Student: How does a small helical protein grip a surface where greasy side chains sit among charges and exposed backbone? The target is a 2'-5' RNA ligase family protein from Clostridium, and the binder is a 71-residue minibinder.

Target: MYAVELFLNEQSDLYVRSIWDELSHEKIDSSLKDIKELCPHIALAVYDNIDIKDFIEEFLVFKSNFKPINTCFDVIGVFPVTGTCFLKPTVTEELLNIHSKFHEQFKAFNEKSTPYYFPGHWNPHCTLAIGLSTEELKGVFNFSLDRFKPLRATLNDVGLVKIDFKDGKCVSSIRID

Starting binder: NRKGMTYKELLKYVKEMKPIYQEAIAAARKEVEETGSEEAEEAADELDMSFFSFQMEMQMEAREIAAEEAQ

In silico complex, binder last:
Amino acid sequence: MYAVELFLNEQSDLYVRSIWDELSHEKIDSSLKDIKELCPHIALAVYDNIDIKDFIEEFLVFKSNFKPINTCFDVIGVFPVTGTCFLKPTVTEELLNIHSKFHEQFKAFNEKSTPYYFPGHWNPHCTLAIGLSTEELKGVFNFSLDRFKPLRATLNDVGLVKIDFKDGKCVSSIRID
Amino acid sequence: NRKGMTYKELLKYVKEMKPIYQEAIAAARKEVEETGSEEAEEAADELDMSFFSFQMEMQMEAREIAAEEAQ
Repeated sequence: MYAVELFLNEQSDLYVRSIWDELSHEKIDSSLKDIKELCPHIALAVYDNIDIKDFIEEFLVFKSNFKPINTCFDVIGVFPVTGTCFLKPTVTEELLNIHSKFHEQFKAFNEKSTPYYFPGHWNPHCTLAIGLSTEELKGVFNFSLDRFKPLRATLNDVGLVKIDFKDGKCVSSIRID
Repeated sequence: NRKGMTYKELLKYVKEMKPIYQEAIAAARKEVEETGSEEAEEAADELDMSFFSFQMEMQMEAREIAAEEAQ
């Protein structure tokens, strides 16, 4: 599986990682801490079974035009269906525009993607924990409410990652661009 | 899909299906460990992808339920 991801500036990256580390130290959740090479991110799209040679060639063109985007993470949210707790960025015109431009350029790959990430369906988010039971999700959310302060961030890089799963869990998220 | 399912019924269904997927994947990974077979590894990888796809489909289905209720 492959994803196209927006990455945070160094200070914001460290802030999110500190929350991941604290969740693990408090024995609340370690789901993200154990993923090899995972970085805090906002996913633009997810793909399965693409021709990676053709995709990465097109991706490098997109990346060459990328400009940093300022945002603010001031919302903590949950996706109940997947048991996900996350930080939500302010949905600015700039954020919507980069997402729309990406999907316009990559239309040819749409049959290998999920509609959940398409324009009009996209819920941009930075994951704090995933795959949780209801009780675990409540615990992570309560911890996050006590720990969190609004985070001004810059989305200053875009990357292509290869995601590997084992035993129904993500085990690695490695940049290949 | 689960036509006529409520949102709470969808959440219950996903909760019930998760351990079924996880058990099937664990059994497939055990076969990979025991055999070293490329076919067994491909089957295990397909199950992992199916579990991911199932969860994304259920997120989209939750929106369809909301759209139906709004009409």

Tutor: It has to cover the nonpolar patches without stranding polar groups away from water. Every structure here is computed, and every effect on binding is a model's judgment of the interface, not a measurement. Each step mutates the incumbent, the best binder so far. Mutated positions are always the binder's, and the residues they touch are the target's.

Student: What does Lys18→Glu + Gln55→Glu do? Lys18, on the first helix, hydrogen-bonds to the Gly131 backbone. Gln55, on the second, grazes Val81 and Thr82.

Tutor: It is predicted to be deleterious. Glu55 makes the same faint contacts, while Glu18 loses the hydrogen bond and only brushes Val81. A carboxylate cannot replace lysine as a donor, which may explain the loss.

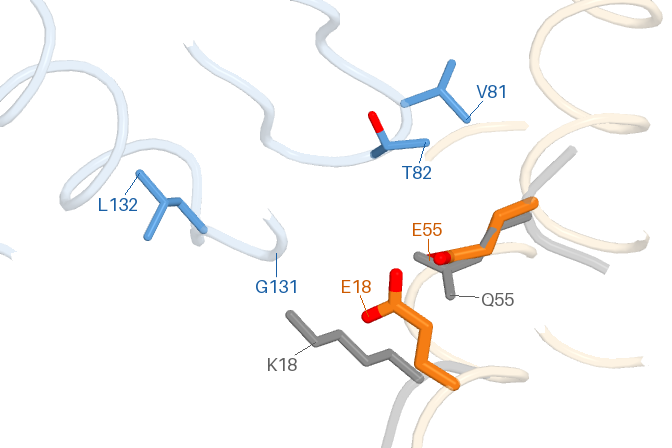
Lys18→Glu + Gln55→Glu near Val81, Thr82 and Gly131, with old side chains gray, new ones orange and target residues blue. Each close-up shows one of several predicted models, with close polar atoms joined by dashes; only those that persist from model to model count as bonds in the text.

Student: And Tyr7→Trp + Phe51→His + Phe52→Met? Tyr7 skims Pro80 and Val81, Phe51 rests on Gly168, and Phe52 lies against Met1, Val46 and Phe165.

Tutor: The binder is less likely to bind, by the model, and cannot be placed reliably. Losing two phenyl rings could weaken the nonpolar face, but there are no trustworthy contacts to confirm that.

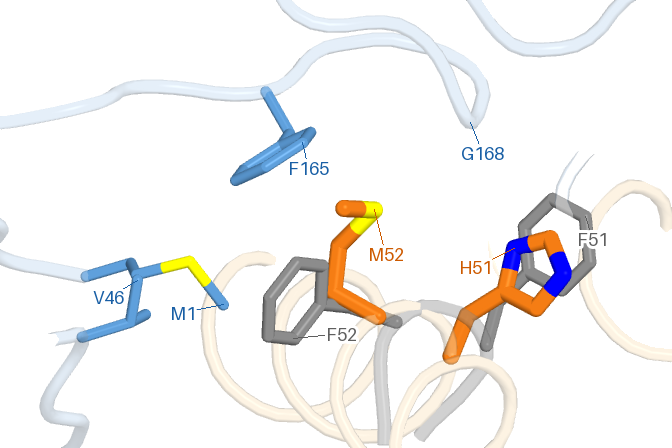
Phe52→Met and Phe51→His with target Met1, Val46, Phe165 and Gly168.

Student: Farther along the second helix, Met60 touches Pro115, Tyr116 and His121. Arg63 touches the latter two and hydrogen-bonds to the His121 backbone. What about Met60→Leu + Arg63→Phe?

Tutor: The prediction is deleterious. Both new residues still meet His121, and Leu60 keeps Pro115, but neither reaches Tyr116 and the hydrogen bond is gone. Long, flexible side chains may fit this spot better.

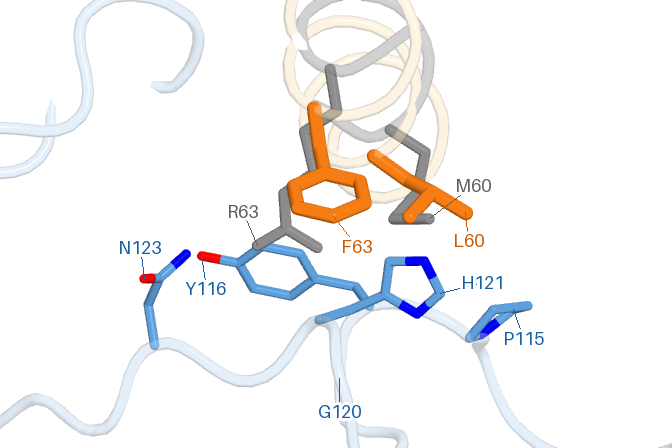
Met60→Leu + Arg63→Phe beside target Pro115, Tyr116 and His121.

Student: How does Phe51→Arg + Arg63→His fare, changing the contacts with Gly168 and with Tyr116 and His121?

Tutor: It is far less likely to bind, by the model, with no dependable placement. Histidine may be too short for arginine's backbone bond, though the new charge at 51 could also be responsible.

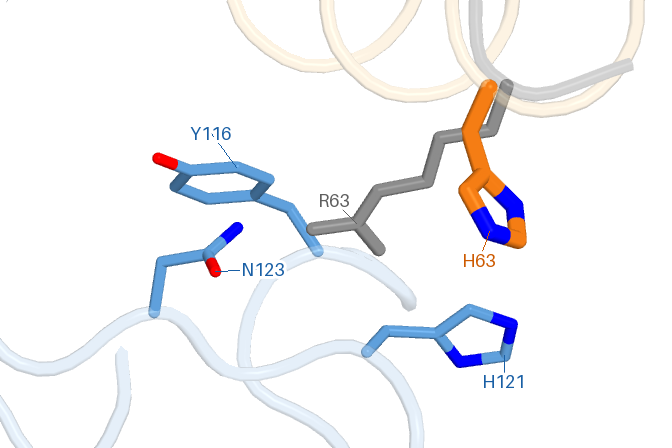
Arg63→His with target Tyr116, His121 and Asn123.

Student: Leu11 sits against Pro80 and Val81, Phe52 covers the patch around Met1, and Gln55 hardly reaches the target. What of Leu11→Glu + Phe52→Leu + Gln55→Asn?

Tutor: That is predicted to be strongly deleterious, and the binder's position becomes uncertain. A charge facing proline and valine could be costly, as could a smaller side chain at 52.

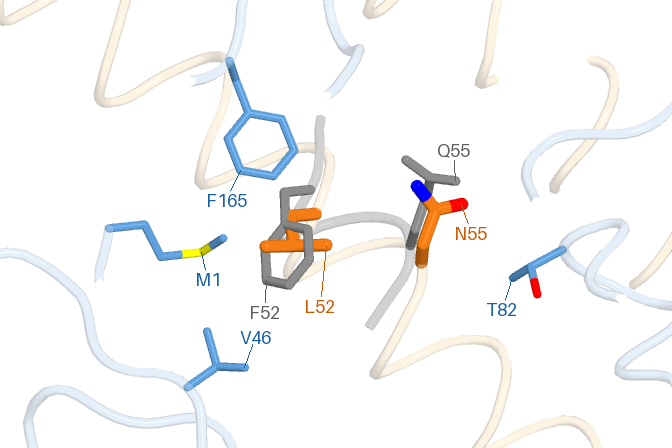
Phe52→Leu and Gln55→Asn with target Met1, Val46, Thr82 and Phe165.

Student: Take Ile25→Leu + Arg29→Gln + Phe52→Trp, again at that patch. Ile25 touches Asp167, and Arg29 touches Lys166 and hydrogen-bonds to the Phe165 backbone.

Tutor: The set is predicted to be about neutral, so the incumbent stays. Leu25 keeps Asp167, and Gln29 meets Lys166 and Asp167 without the hydrogen bond. Trp52 keeps Met1 and Val46 and trades Phe165 for Thr114. Another aromatic ring seems tolerable there.

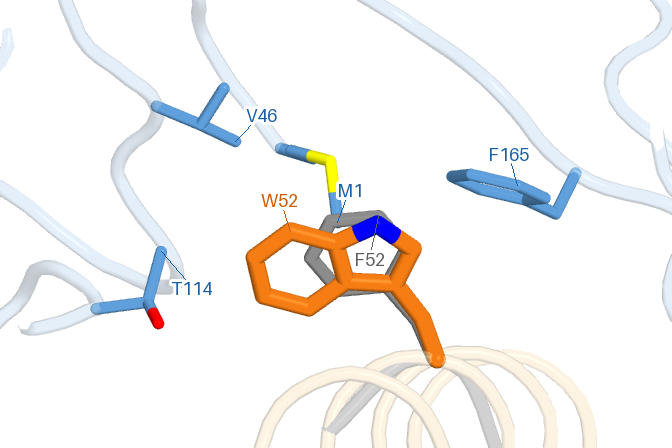
Phe52→Trp among target Met1, Val46, Thr114 and Phe165.

Student: What about Arg29→Thr + Phe52→Leu + Arg63→Gln, replacing that ring and the arginines bonded to the Phe165 and His121 backbones?

Tutor: Binding becomes much less likely, by the model, which finds no convincing arrangement. Every set with a nonaromatic residue at 52 has now lost, suggesting the patch favors a broad ring, although that change never comes alone.

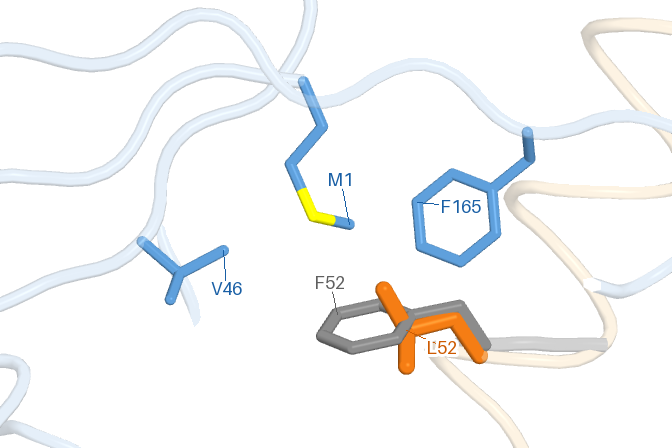
Phe52→Leu facing target Met1, Val46 and Phe165.

Student: Midway along the second helix, Met56 brushes Thr82, Thr114 and Tyr116, while Gln59 nestles against Val81, Thr82 and Tyr116. What follows from Met56→Gln + Gln59→Trp?

Tutor: A strongly deleterious prediction, with the docking unresolved. Tryptophan may be too bulky for the space by that loop, and glutamine makes 56 more polar.

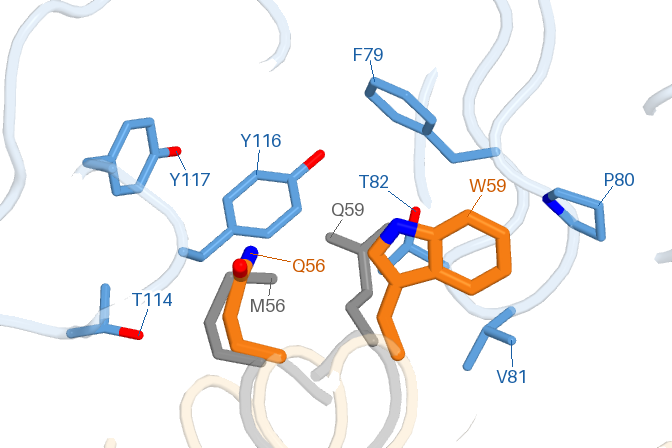
Gln59→Trp and Met56→Gln near target Val81, Thr82, Thr114 and Tyr116.

Student: And Met56→Leu + Gln59→Glu, at the same two sites?

Tutor: This pair is predicted to be beneficial and becomes the incumbent. Leu56 settles against Tyr116. Glu59 keeps the old contacts, adds Phe79, and hydrogen-bonds to the Val81 and Thr82 backbones and the Thr82 side chain. A carboxylate suits a loop offering amide and hydroxyl donors, though leucine may share the credit. The gain comes despite binder Phe52 leaving Val46 and binder Arg63 retaining only its hydrogen bond.

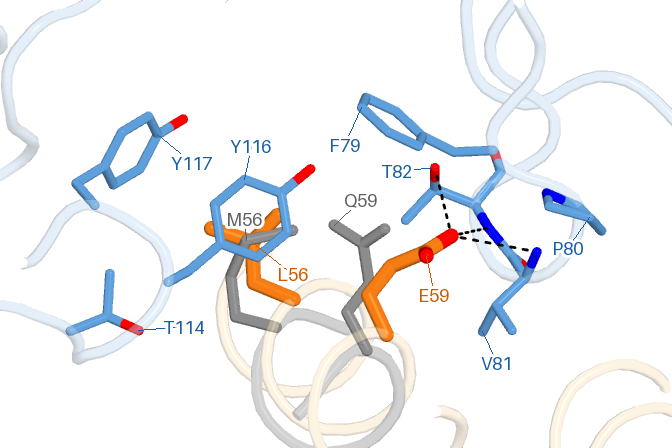
Gln59→Glu and Met56→Leu with target Phe79, Val81, Thr82 and Tyr116.

Student: Binder Asp48 touches Phe165 and Lys166 and hydrogen-bonds to the Asp167 and Gly168 backbones. With Leu56 now on Tyr116, what does Asp48→Gln + Leu56→Lys do?

Tutor: It leaves the binder much less likely to bind, by the model. Gln48 touches Phe165 and Gly168 without those bonds, and Lys56 lies along Tyr116 and Tyr117. Binder Phe51 and Phe52 lose Gly168 and Phe165, respectively, though other contacts appear. Partly burying a charge at 56 is one plausible cost.

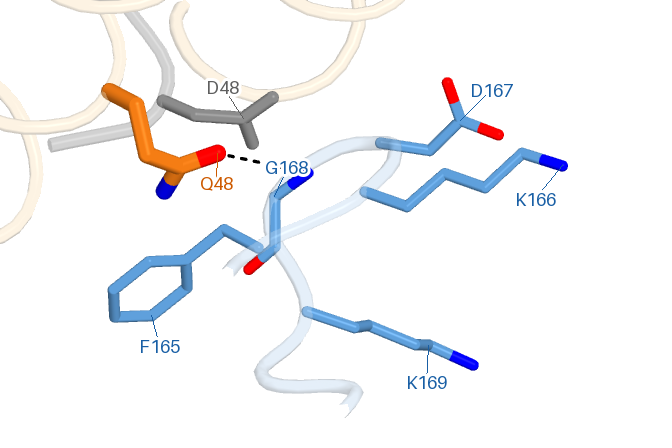
Asp48→Gln beside target Phe165, Lys166, Asp167 and Gly168.

Student: How about Arg29→Pro + Leu56→Asn, at the Phe165 backbone bond and the Tyr116 contact?

Tutor: The predicted effect is strongly deleterious, and no reliable complex emerges. Proline can disrupt the first helix, and asparagine offers tyrosine little nonpolar surface. Either might be enough.

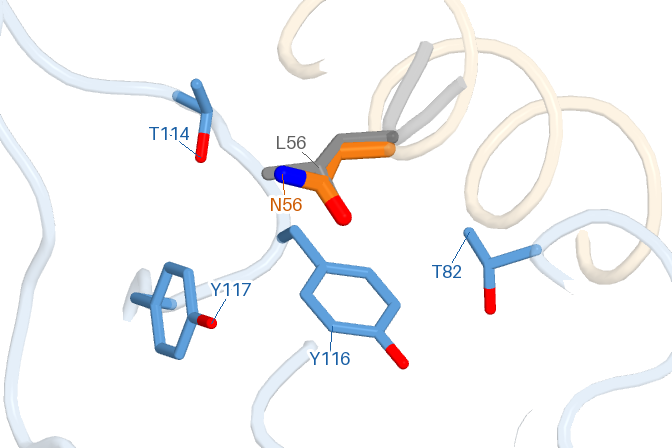
Leu56→Asn with target Thr82, Thr114, Tyr116 and Tyr117.

Student: Then Leu56→Phe + Arg63→Thr, where the old residues meet Tyr116 and the His121 backbone?

Tutor: By the model, this version is less likely to bind. Phe56 still meets Tyr116, but Thr63 has no lasting contact. Threonine's short reach is the more evident explanation, although the ring may also fit poorly.

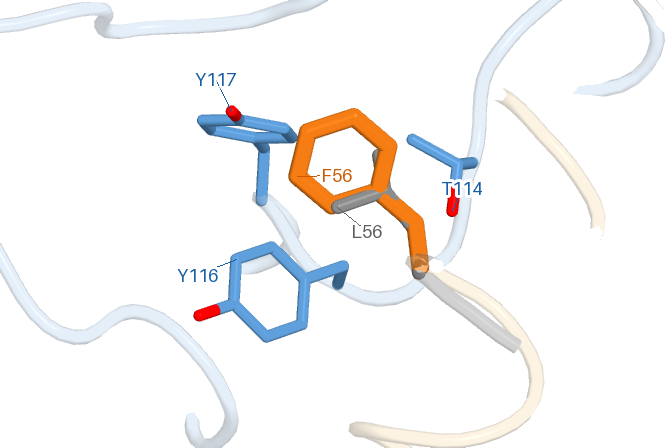
Leu56→Phe near target Thr114, Tyr116 and Tyr117.

Student: Leu11 now leans on Val81, Ala62 just grazes it, and Arg29 still bonds to the Phe165 backbone. What of Leu11→Val + Arg29→Gln + Ala62→Ile?

Tutor: Together they are predicted to be deleterious. Ile62 gains Val81, Val11 loses it, and Gln29 touches only Asp167. Binder Glu59 also loses its bond to the Thr82 side chain, and binder Phe51 leaves Gly168. Since Gln29 appeared in a neutral set, I suspect the changes around Val81.

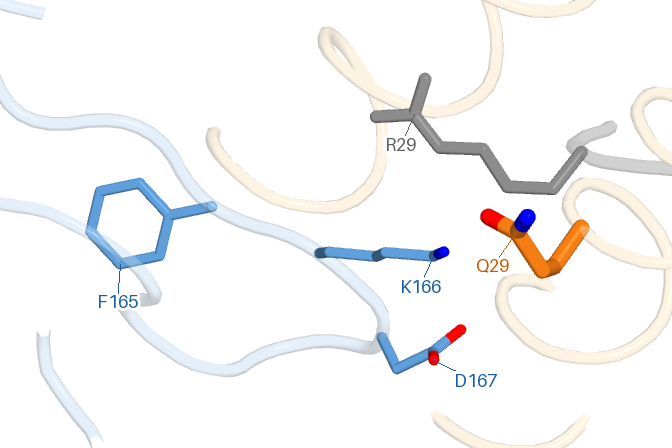
Arg29→Gln with target Phe165, Lys166 and Asp167.

Student: And Leu11→Ile + Arg63→Leu, at the Val81 contact and the His121 backbone bond?

Tutor: The result is less likely to bind, by the model. Ile11 preserves the Val81 contact, whereas Leu63 has no steady partner. That points toward 63, where leucine's side chain cannot donate a hydrogen bond.

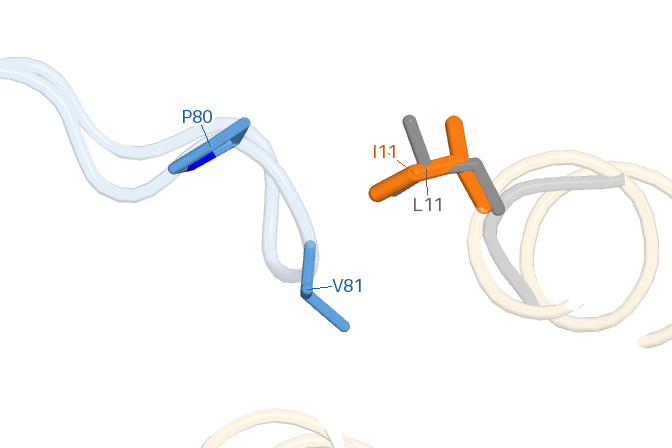
Leu11→Ile beside target Pro80 and Val81.

Student: Gln22 has no steady partner, Ile25 touches Asp167, and Met49 lies against Met1 and the target's own Asp48. What about Gln22→Trp + Ile25→Val + Met49→Arg?

Tutor: The trio is predicted to be beneficial and is carried forward. Trp22 brushes Asp167 and Gly168, and Val25 keeps Asp167. Arg49 retains both contacts and forms a salt bridge with target Asp48. Its hydrocarbon stem can stand in for methionine while its tip pairs with the acid, a plausible source of the gain, though it isn't isolated.

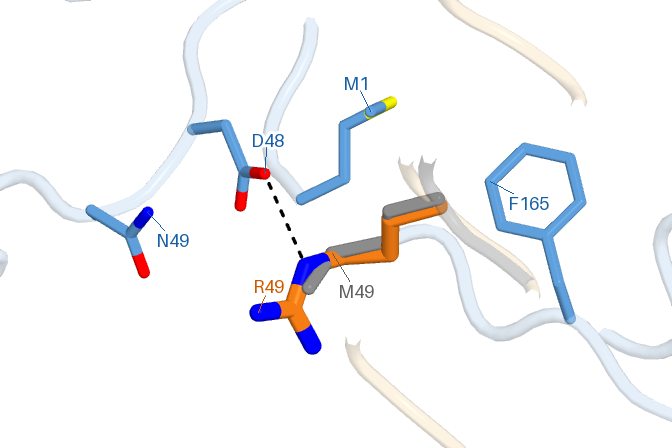
Met49→Arg with target Met1, Asp48, Asn49 and Phe165.

Student: Binder Asp48 still touches Phe165 and Lys166 and bonds to the Asp167 and Gly168 backbones, while Ser53 hardly reaches Met1. What does Asp48→Ser + Ser53→Ile give?

Tutor: A new incumbent, more likely to bind, by the model. Ser48 keeps only Phe165, while Ile53 lies against Met1 and Thr114, probably extending the nonpolar cover. Binder Tyr21 gains a hydrogen bond to the Gly168 backbone, and binder Leu11 regains Pro80. Binder Arg29 loses its bond and binder Phe51 its Gly168 contact. So the aspartate's bonds look dispensable, and losing them may not explain the earlier Gln48 result.

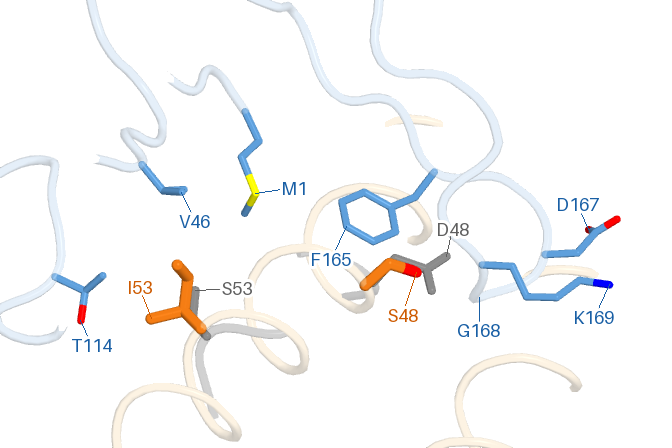
Asp48→Ser + Ser53→Ile with target Met1, Thr114, Phe165, Asp167 and Gly168.

Student: Which design comes out best overall?

Tutor: That one, which carries Gln22→Trp + Ile25→Val + Asp48→Ser + Met49→Arg + Ser53→Ile + Met56→Leu + Gln59→Glu. Its interface is confidently predicted, and it is far more likely to bind than the start, by the model.

Final binder: NRKGMTYKELLKYVKEMKPIYWEAVAAARKEVEETGSEEAEEAADELSRSFFIFQLEMEMEAREIAAEEAQ

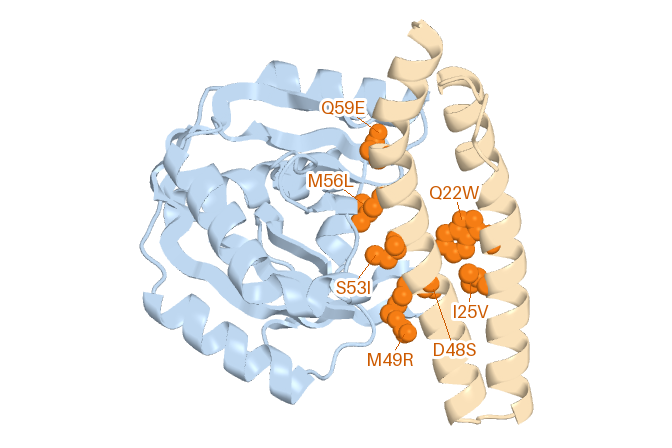
The final complex, with the target pale blue, the binder pale orange and side chains that differ from the start as orange spheres.

Student: So what does this target want from a binder?

Tutor: The predictions favor a nonpolar stripe on the second helix, supported by well-placed polar groups. The stripe has an aromatic ring at binder position 52 over target Met1 and Phe165, isoleucine at 53 against Met1 and Thr114, leucine at 56 against Tyr116 and Tyr117, and methionine at 60 by Pro115. Glutamate at 59 accepts hydrogen bonds from target Val81 and Thr82, arginine at 49 pairs with target Asp48, and arginine at 63 reaches the His121 backbone.

On the first helix, they favor leucine at 11 against target Pro80 and Val81 and a donor at 18 for Gly131. Binder Tyr21, Trp22 and Val25 cover the loop around target Gly168, with a small serine nearby at 48.

Because the mutations come in groups, the cautions are inferences too. The predictions argue against nonaromatic residues at 52, polar or charged ones at 56, a bulky ring at 59, an acid at 11 or 18, proline within the first helix, and giving up the arginine at 63.